# A minibinder against an archaeal nucleotidyltransferase domain

The target is a nucleotidyltransferase domain-containing protein from the DPANN group of archaea, and the sequence shown may cover just one domain. The binding site spans a target helix, the loop and strand that follow it, and the start of another helix.

Target sequence: MMSLINIIKTNKDIRKIFGKKELVIIEKQLLGVSLTQSEKNRLSRDIRKKFEVIKKLAAEDSELKKGADIKNKIAETKEIILNDTLHSKIKRIILFGSAAQNELTLFSDIDVAVEFSETNLNEATQFRIRVMGRTTKRVDVQVYNILPEKIKKEIDSKGKILYEQNKRQN

The binder has 73 residues and meets this site with two helices joined by a loop.

Starting binder: MTEEEIEQRIDEDFDIMDVLAGGIRITKAAMKEFARELNPDSPAAIAAGRLLDYLQSQYQFYEQDVDNLEAML

Predicted starting complex, target first:
Amino acid sequence: MMSLINIIKTNKDIRKIFGKKELVIIEKQLLGVSLTQSEKNRLSRDIRKKFEVIKKLAAEDSELKKGADIKNKIAETKEIILNDTLHSKIKRIILFGSAAQNELTLFSDIDVAVEFSETNLNEATQFRIRVMGRTTKRVDVQVYNILPEKIKKEIDSKGKILYEQNKRQN
Amino acid sequence: MTEEEIEQRIDEDFDIMDVLAGGIRITKAAMKEFARELNPDSPAAIAAGRLLDYLQSQYQFYEQDVDNLEAML
């Protein structure tokens, strides 16, 4: 565990948080060097408040990772789908449900729909087994072609396109 | 059908859908496990996938039935 003085003097990113004058004041305080009244004021009003805010933000660090983790899972799912043997028949991959509306809650599922140029129920089921066997627990992959019209309308109106086959592909 | 009879049917449909949702959750987890631990072509994975198809189609049927019944109110 590094001391504060060591962190301040060696961390390459410390200047992104503290200015040069602030770092001098922090070092003086840690080393017991006398501070001017202006330096004391800046320590109490600016520097200590930065520490308080940083402490509060650090306590909530997991919230930042939660968002990045979800994006990674969506990207991973897209790759699994596009690497499937049916990849050439895929017209669209669409994120829908709460993830598409930025309404994700604690344990919301990530809902992904895949539209094929053509398919049947048997092929769709085999596709789901293959790709969902490789996705994380919270991912549900649906085949657009076999869904009821009500669900297709939701996907079409509120979904986010993750992949769409270009016209130039044959 | 009276309004009370329609509302009773809607309640019954929701109760059925709750049971189906539980079955869907369990079957989906089993399908993923069989596909991963064995392979997607294994009889267990295929059976789970077929059951998942059936349960989801039944859920969708009752979901539509609720919509139709609500339109009668």

All structures and binding changes described here are predictions of a computational model, not experimental observations. Each mutant is compared with the baseline, meaning the best design up to that point. Residues numbered up to 73 are the binder's, and those above 100 are the target's.

## The face of helix 2

How does the starting design respond to Gln60→Trp, in helix 2?

Prediction: The change is strongly favored by the calculation. Gln60 lies against the target's Pro148 and Ile151, while tryptophan rests on Leu147 and Pro148. Its broad ring probably covers this nonpolar patch better than a polar amide can. The gain comes despite lost polar links elsewhere, including a salt bridge from binder Asp53 to target Arg128. Trp60 enters the baseline.

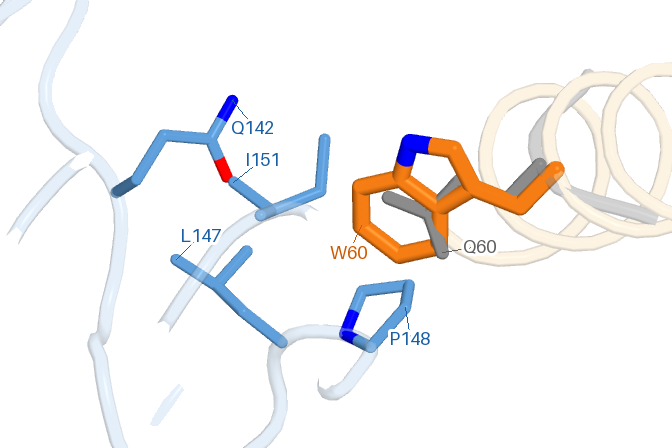
Gln60→Trp, with the old side chain in gray, the new one in orange, and target Gln142, Leu147, Pro148 and Ile151 in blue. Here and below, any dashes link polar atoms that lie close in one sampled model; only those that persist from model to model count as bonds in the text.

What follows from Asp53→Ile, two turns earlier in the same helix?

Prediction: The calculation strongly disfavors it, so Asp53 stays. Aspartate sits against the target's Thr125 and hydrogen-bonds to it. Isoleucine cannot form that bond and meets Ile146 instead. The binder shifts, and its Lys32 trades backbone bonds with target Thr136, Lys137 and Val139 for others at Met132 and Thr135. Asp53 thus seems to help keep the interface aligned.

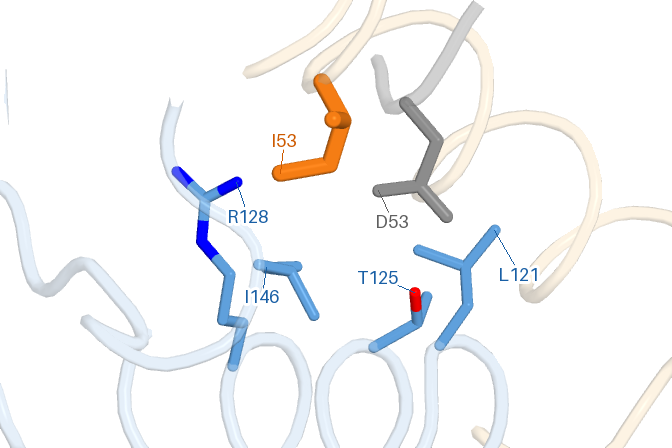
Asp53→Ile beside target Leu121, Thr125, Arg128 and Ile146.

## Helix 1 and the middle of the interface

How does Asp18→Glu/Met31→Leu, a pair of changes in helix 1, compare?

Prediction: This mutant is heavily disfavored and is set aside. Neither acid at position 18 has a lasting contact with the target. Leucine at 31 touches the same target residues as methionine, Ile129 and Met132, although binder Ala35 loses its contact with Ile129. A branched side chain may fit less well than flexible methionine, but the contacts do not explain so large a drop, and neither change is tested alone.

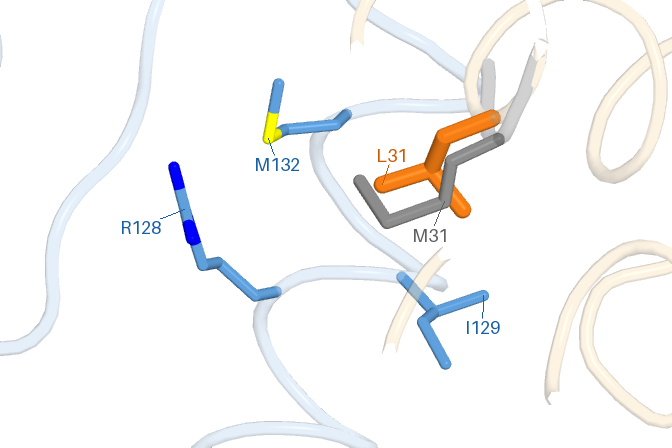
Met31→Leu with target Arg128, Ile129 and Met132.

What does Lys32→Phe do at the next position along?

Prediction: It is disfavored by a wide margin, and the baseline stands. Lys32 lies along the target's Met132 and donates hydrogen bonds to the backbone of Thr136, Lys137 and Val139. Phenylalanine leans on Gly133, Thr136 and Lys137, but its ring has no donor. The new packing apparently cannot replace bonds to the backbone carbonyls.

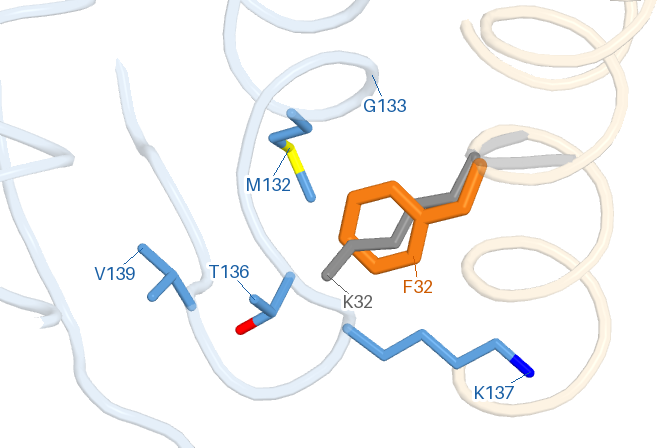
Lys32→Phe near target Met132, Gly133, Thr136, Lys137 and Val139, with the old binder laid onto the new pose.

What if each helix receives a histidine, as in Lys28→His/Asp53→His?

Prediction: The pair is strongly disfavored by the calculation, and neither change is kept. His28 still touches the target's Met132 but lacks lysine's salt bridge to Asp140. His53 leaves Thr125 for Leu121 and Ile146, echoing the isoleucine mutant. A mostly neutral ring is plausibly a poor substitute at both positions, though the two costs cannot be separated.

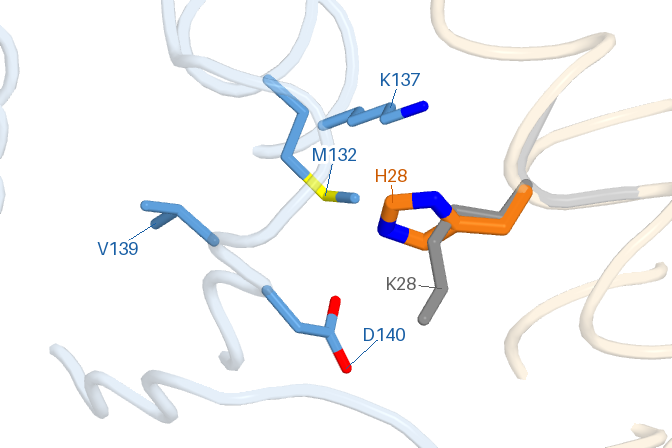
Lys28→His near target Met132, Lys137, Val139 and Asp140, with the old binder superimposed on the new pose.

Where does Arg36→His/Arg50→Trp, which replaces an arginine in each helix, leave the design?

Prediction: The calculation is about indifferent, and the baseline is retained. Before and after, position 36 only grazes the target's Gly133 and position 50 only brushes Thr125. Both appear too peripheral for these changes to matter much, even with a ring as large as tryptophan's.

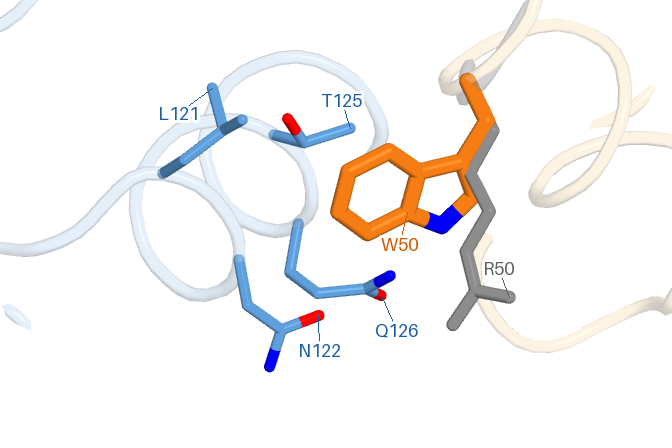
Arg50→Trp alongside target Leu121, Asn122, Thr125 and Gln126.

What is the effect of Met31→Asp/Arg36→Glu, which puts two acids on helix 1?

Prediction: The mutant is sharply disfavored and is dropped. It has no reliably modelled position on the target, so its contacts are unknown. In the baseline, Met31 nestles against the target's Ile129 and Met132, while Arg36 hardly reaches Gly133. Placing a charge against those nonpolar side chains is the likelier problem, although Glu36 may contribute.

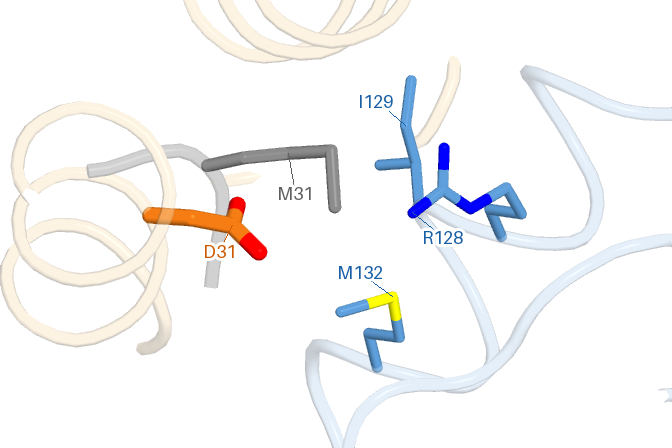
Met31→Asp with target Arg128, Ile129 and Met132, the mutant laid onto the earlier design's pose.

How does Lys32→Arg/Phe34→Ala, also in helix 1, fare?

Prediction: The calculation favors it, and both changes join Trp60 in the baseline. Like lysine, Arg32 bonds to the target backbone at Thr136 and Val139. It also bonds to the backbone of Met132 and Thr135 and to the Thr135 side chain, while the bond to Lys137 gives way to packing. Arginine's wide guanidinium group probably suits this cluster of acceptors. Position 34 has no stable target contact either way, but an indirect effect of alanine remains possible.

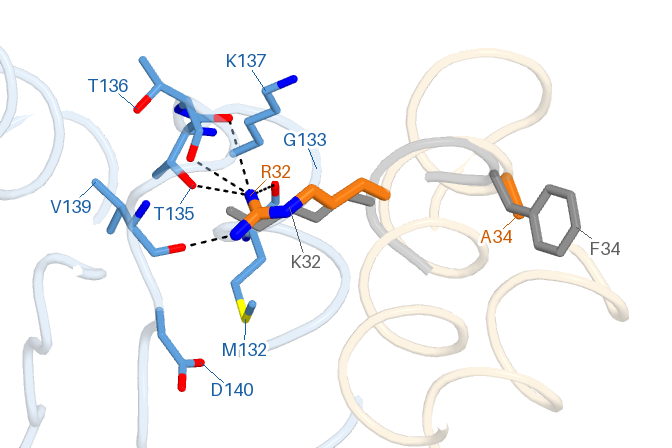
Lys32→Arg/Phe34→Ala with target residues including Met132, Thr135, Thr136, Lys137 and Val139.

## Helix 2 and the connecting loop

What happens with Leu52→Asp/Trp60→Gln, both in helix 2?

Prediction: This combination is strongly disfavored, leaving the baseline as it is. Asp52 forms a salt bridge with the target's Arg128, which leucine scarcely reaches. However, Trp60 in this baseline spans target Gln142, Leu147, Pro148 and Ile151, and glutamine keeps only Pro148. Given the earlier comparison of glutamine and tryptophan, losing the ring is probably the main cost. Whether Asp52 helps or harms is unresolved.

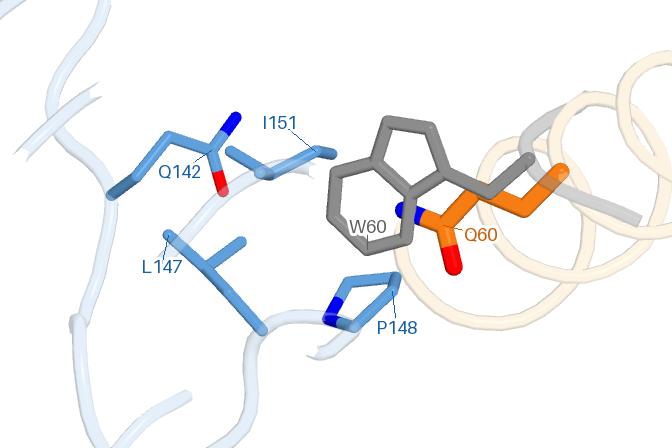
Trp60→Gln facing target Gln142, Leu147, Pro148 and Ile151.

And what of Trp60→His, which swaps one aromatic side chain for another?

Prediction: Histidine is disfavored by the calculation, so tryptophan remains. The smaller, more polar ring holds on to the target's Pro148 and Ile151 but loses Gln142 and Leu147. This suggests that size and nonpolar surface matter here, beyond aromatic character alone.

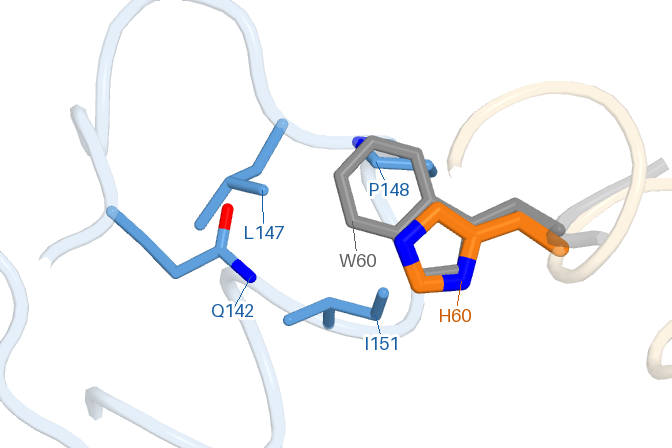
Trp60→His with target Gln142, Leu147, Pro148 and Ile151.

How is Pro40→Gln, in the loop between the binder's helices, received?

Prediction: The change is disfavored and is not carried forward. Both residues lie against the target's Arg130, and binder Leu52 even gains a contact with Arg128, so the contacts offer no clear cause. Proline restricts the backbone and may help hold the loop in shape.

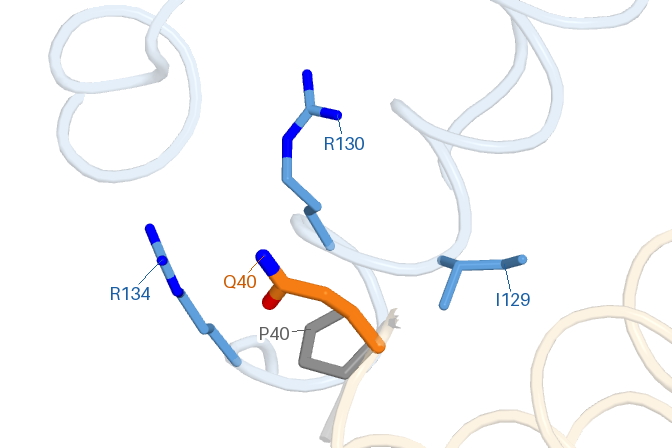
Pro40→Gln next to target Ile129, Arg130 and Arg134.

What comes of Gln56→Glu/Glu63→Asp, on either side of position 60?

Prediction: The pair is favored by the calculation, and both changes pass into the baseline. Gln56 only skims the target's Gln142, whereas Glu56 hydrogen-bonds to it and forms a salt bridge with Arg128. Glu63 makes glancing contact with target Lys150 and Ile151, whereas the shorter Asp63 pairs with the charge of Lys150. Together these gains seem to outweigh the closeness of Glu56 to the target's like-charged Asp140, but neither change can be credited alone.

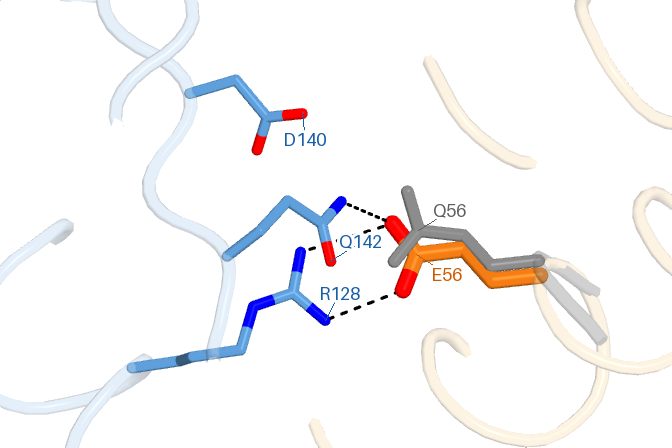
Gln56→Glu among target Arg128, Asp140 and Gln142.

## The target's strand and flanking loops

How does the design respond to an aromatic residue on each helix, Arg32→Tyr/Glu56→Trp?

Prediction: The calculation heavily disfavors this mutant, and the baseline holds. Arg32 here bonds to the target's Thr135 and to the backbone of Met132, Thr136, Lys137 and Val139. Tyrosine lies across that loop but bonds only to the Thr135 backbone. Trp56 gives up glutamate's links to Arg128 and Gln142 and makes little contact in return. Both sites appear to reward polar partners over bulk, in line with the phenylalanine mutant at 32.

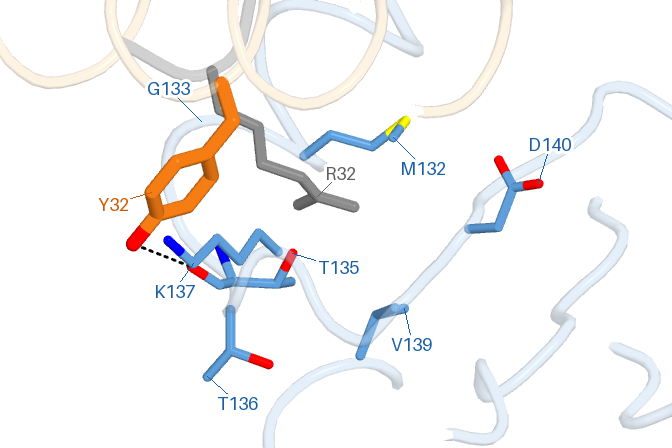
Arg32→Tyr with target residues including Met132, Gly133, Thr135, Thr136, Lys137 and Val139.

What does a branched aliphatic side chain do in Trp60→Val?

Prediction: Valine is disfavored, and Trp60 is kept. Tryptophan in the current baseline covers the target's Pro148 and Ile151, while valine reaches only Pro148. Being nonpolar seems insufficient when the side chain is too short to span the patch.

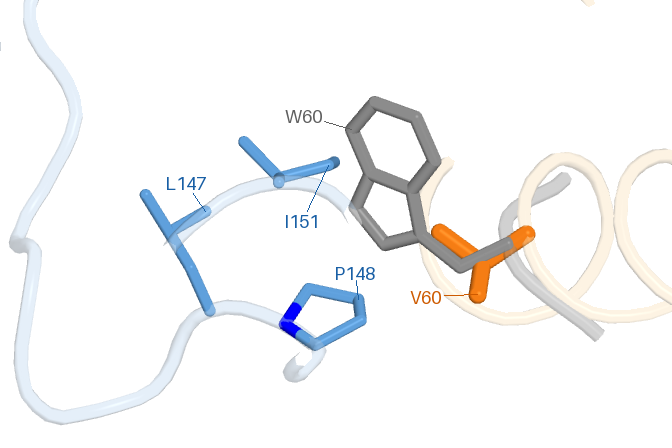
Trp60→Val opposite target Leu147, Pro148 and Ile151.

Where does Arg32→Asp/Trp60→Leu, with one change in each helix, rank?

Prediction: It is disfavored by a large margin and is discarded. The calculation cannot place this mutant with confidence, so only the old contacts offer clues. Aspartate cannot donate arginine's hydrogen bonds and may be repelled by the target's carbonyl oxygens. Leucine offers Pro148 and Ile151 less surface than tryptophan does. Either change, or both, could be responsible.

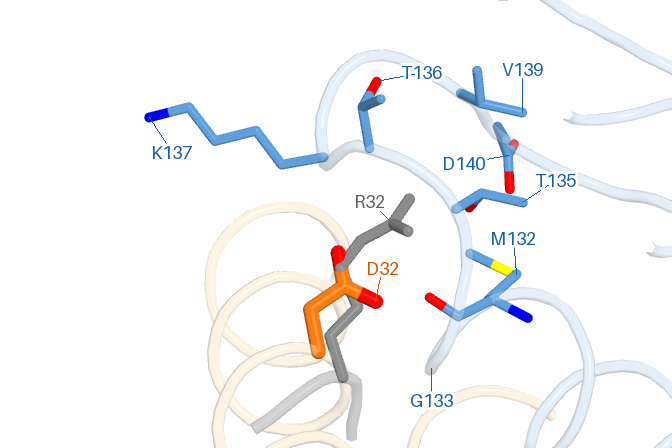
Arg32→Asp near target Met132, Thr135, Thr136, Lys137, Val139 and Asp140, the mutant superimposed on the earlier design's pose.

What results from Lys28→Ile/Arg32→Lys, one turn apart in helix 1?

Prediction: The calculation disfavors the pair, and neither change is adopted. Ile28 keeps the contact with the target's Met132 but loses the salt bridge to Asp140. Lys32 still bonds to Thr135, Thr136 and Val139, but not to the backbone of Met132 or Lys137. Both losses may contribute, and a new contact between binder Arg25 and target Phe107 does not appear to offset them.

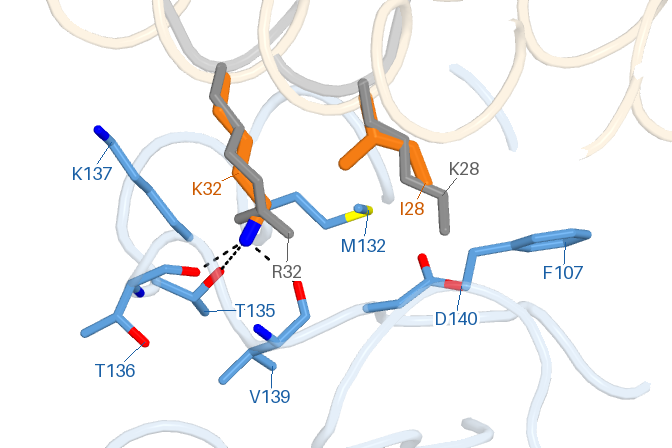
Lys28→Ile/Arg32→Lys with target Phe107, Met132, Thr135, Thr136, Lys137, Val139 and Asp140.

## The whole interface

The best design of the series carries Lys32→Arg/Phe34→Ala/Gln56→Glu/Gln60→Trp/Glu63→Asp. It is strongly favored over the starting binder, and its interface is predicted with confidence.

Final binder: MTEEEIEQRIDEDFDIMDVLAGGIRITKAAMREAARELNPDSPAAIAAGRLLDYLESQYWFYDQDVDNLEAML

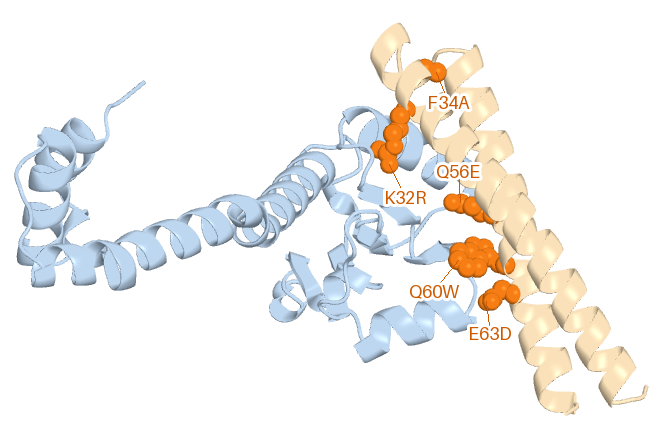
The final complex, with the target in pale blue, the binder in pale orange, and side chains that differ from the start as orange spheres.

The predictions favor a binder with two different anchors. Position 60 calls for a large, mostly nonpolar ring over the target's Pro148 and its neighbors, with tryptophan preferred to glutamine, histidine and valine. Position 32 calls for a long, positively charged hydrogen-bond donor facing the target backbone from Met132 to Val139, and arginine appears to serve better than lysine.

Around these anchors, the calculation favors Asp53 against the target's Thr125 and Pro40 in the binder's loop. Paired changes also point, less directly, to Met31 against Ile129 and Met132, Lys28 opposite Asp140, Glu56 opposite Arg128 and Gln142, and Asp63 opposite Lys150.

The predictions argue against shrinking position 60, putting an aromatic ring at 32, or giving up the hydrogen bond at 53. Acids at 31 or 32 also look best avoided, since neither mutant carrying one finds a reliable position on the target.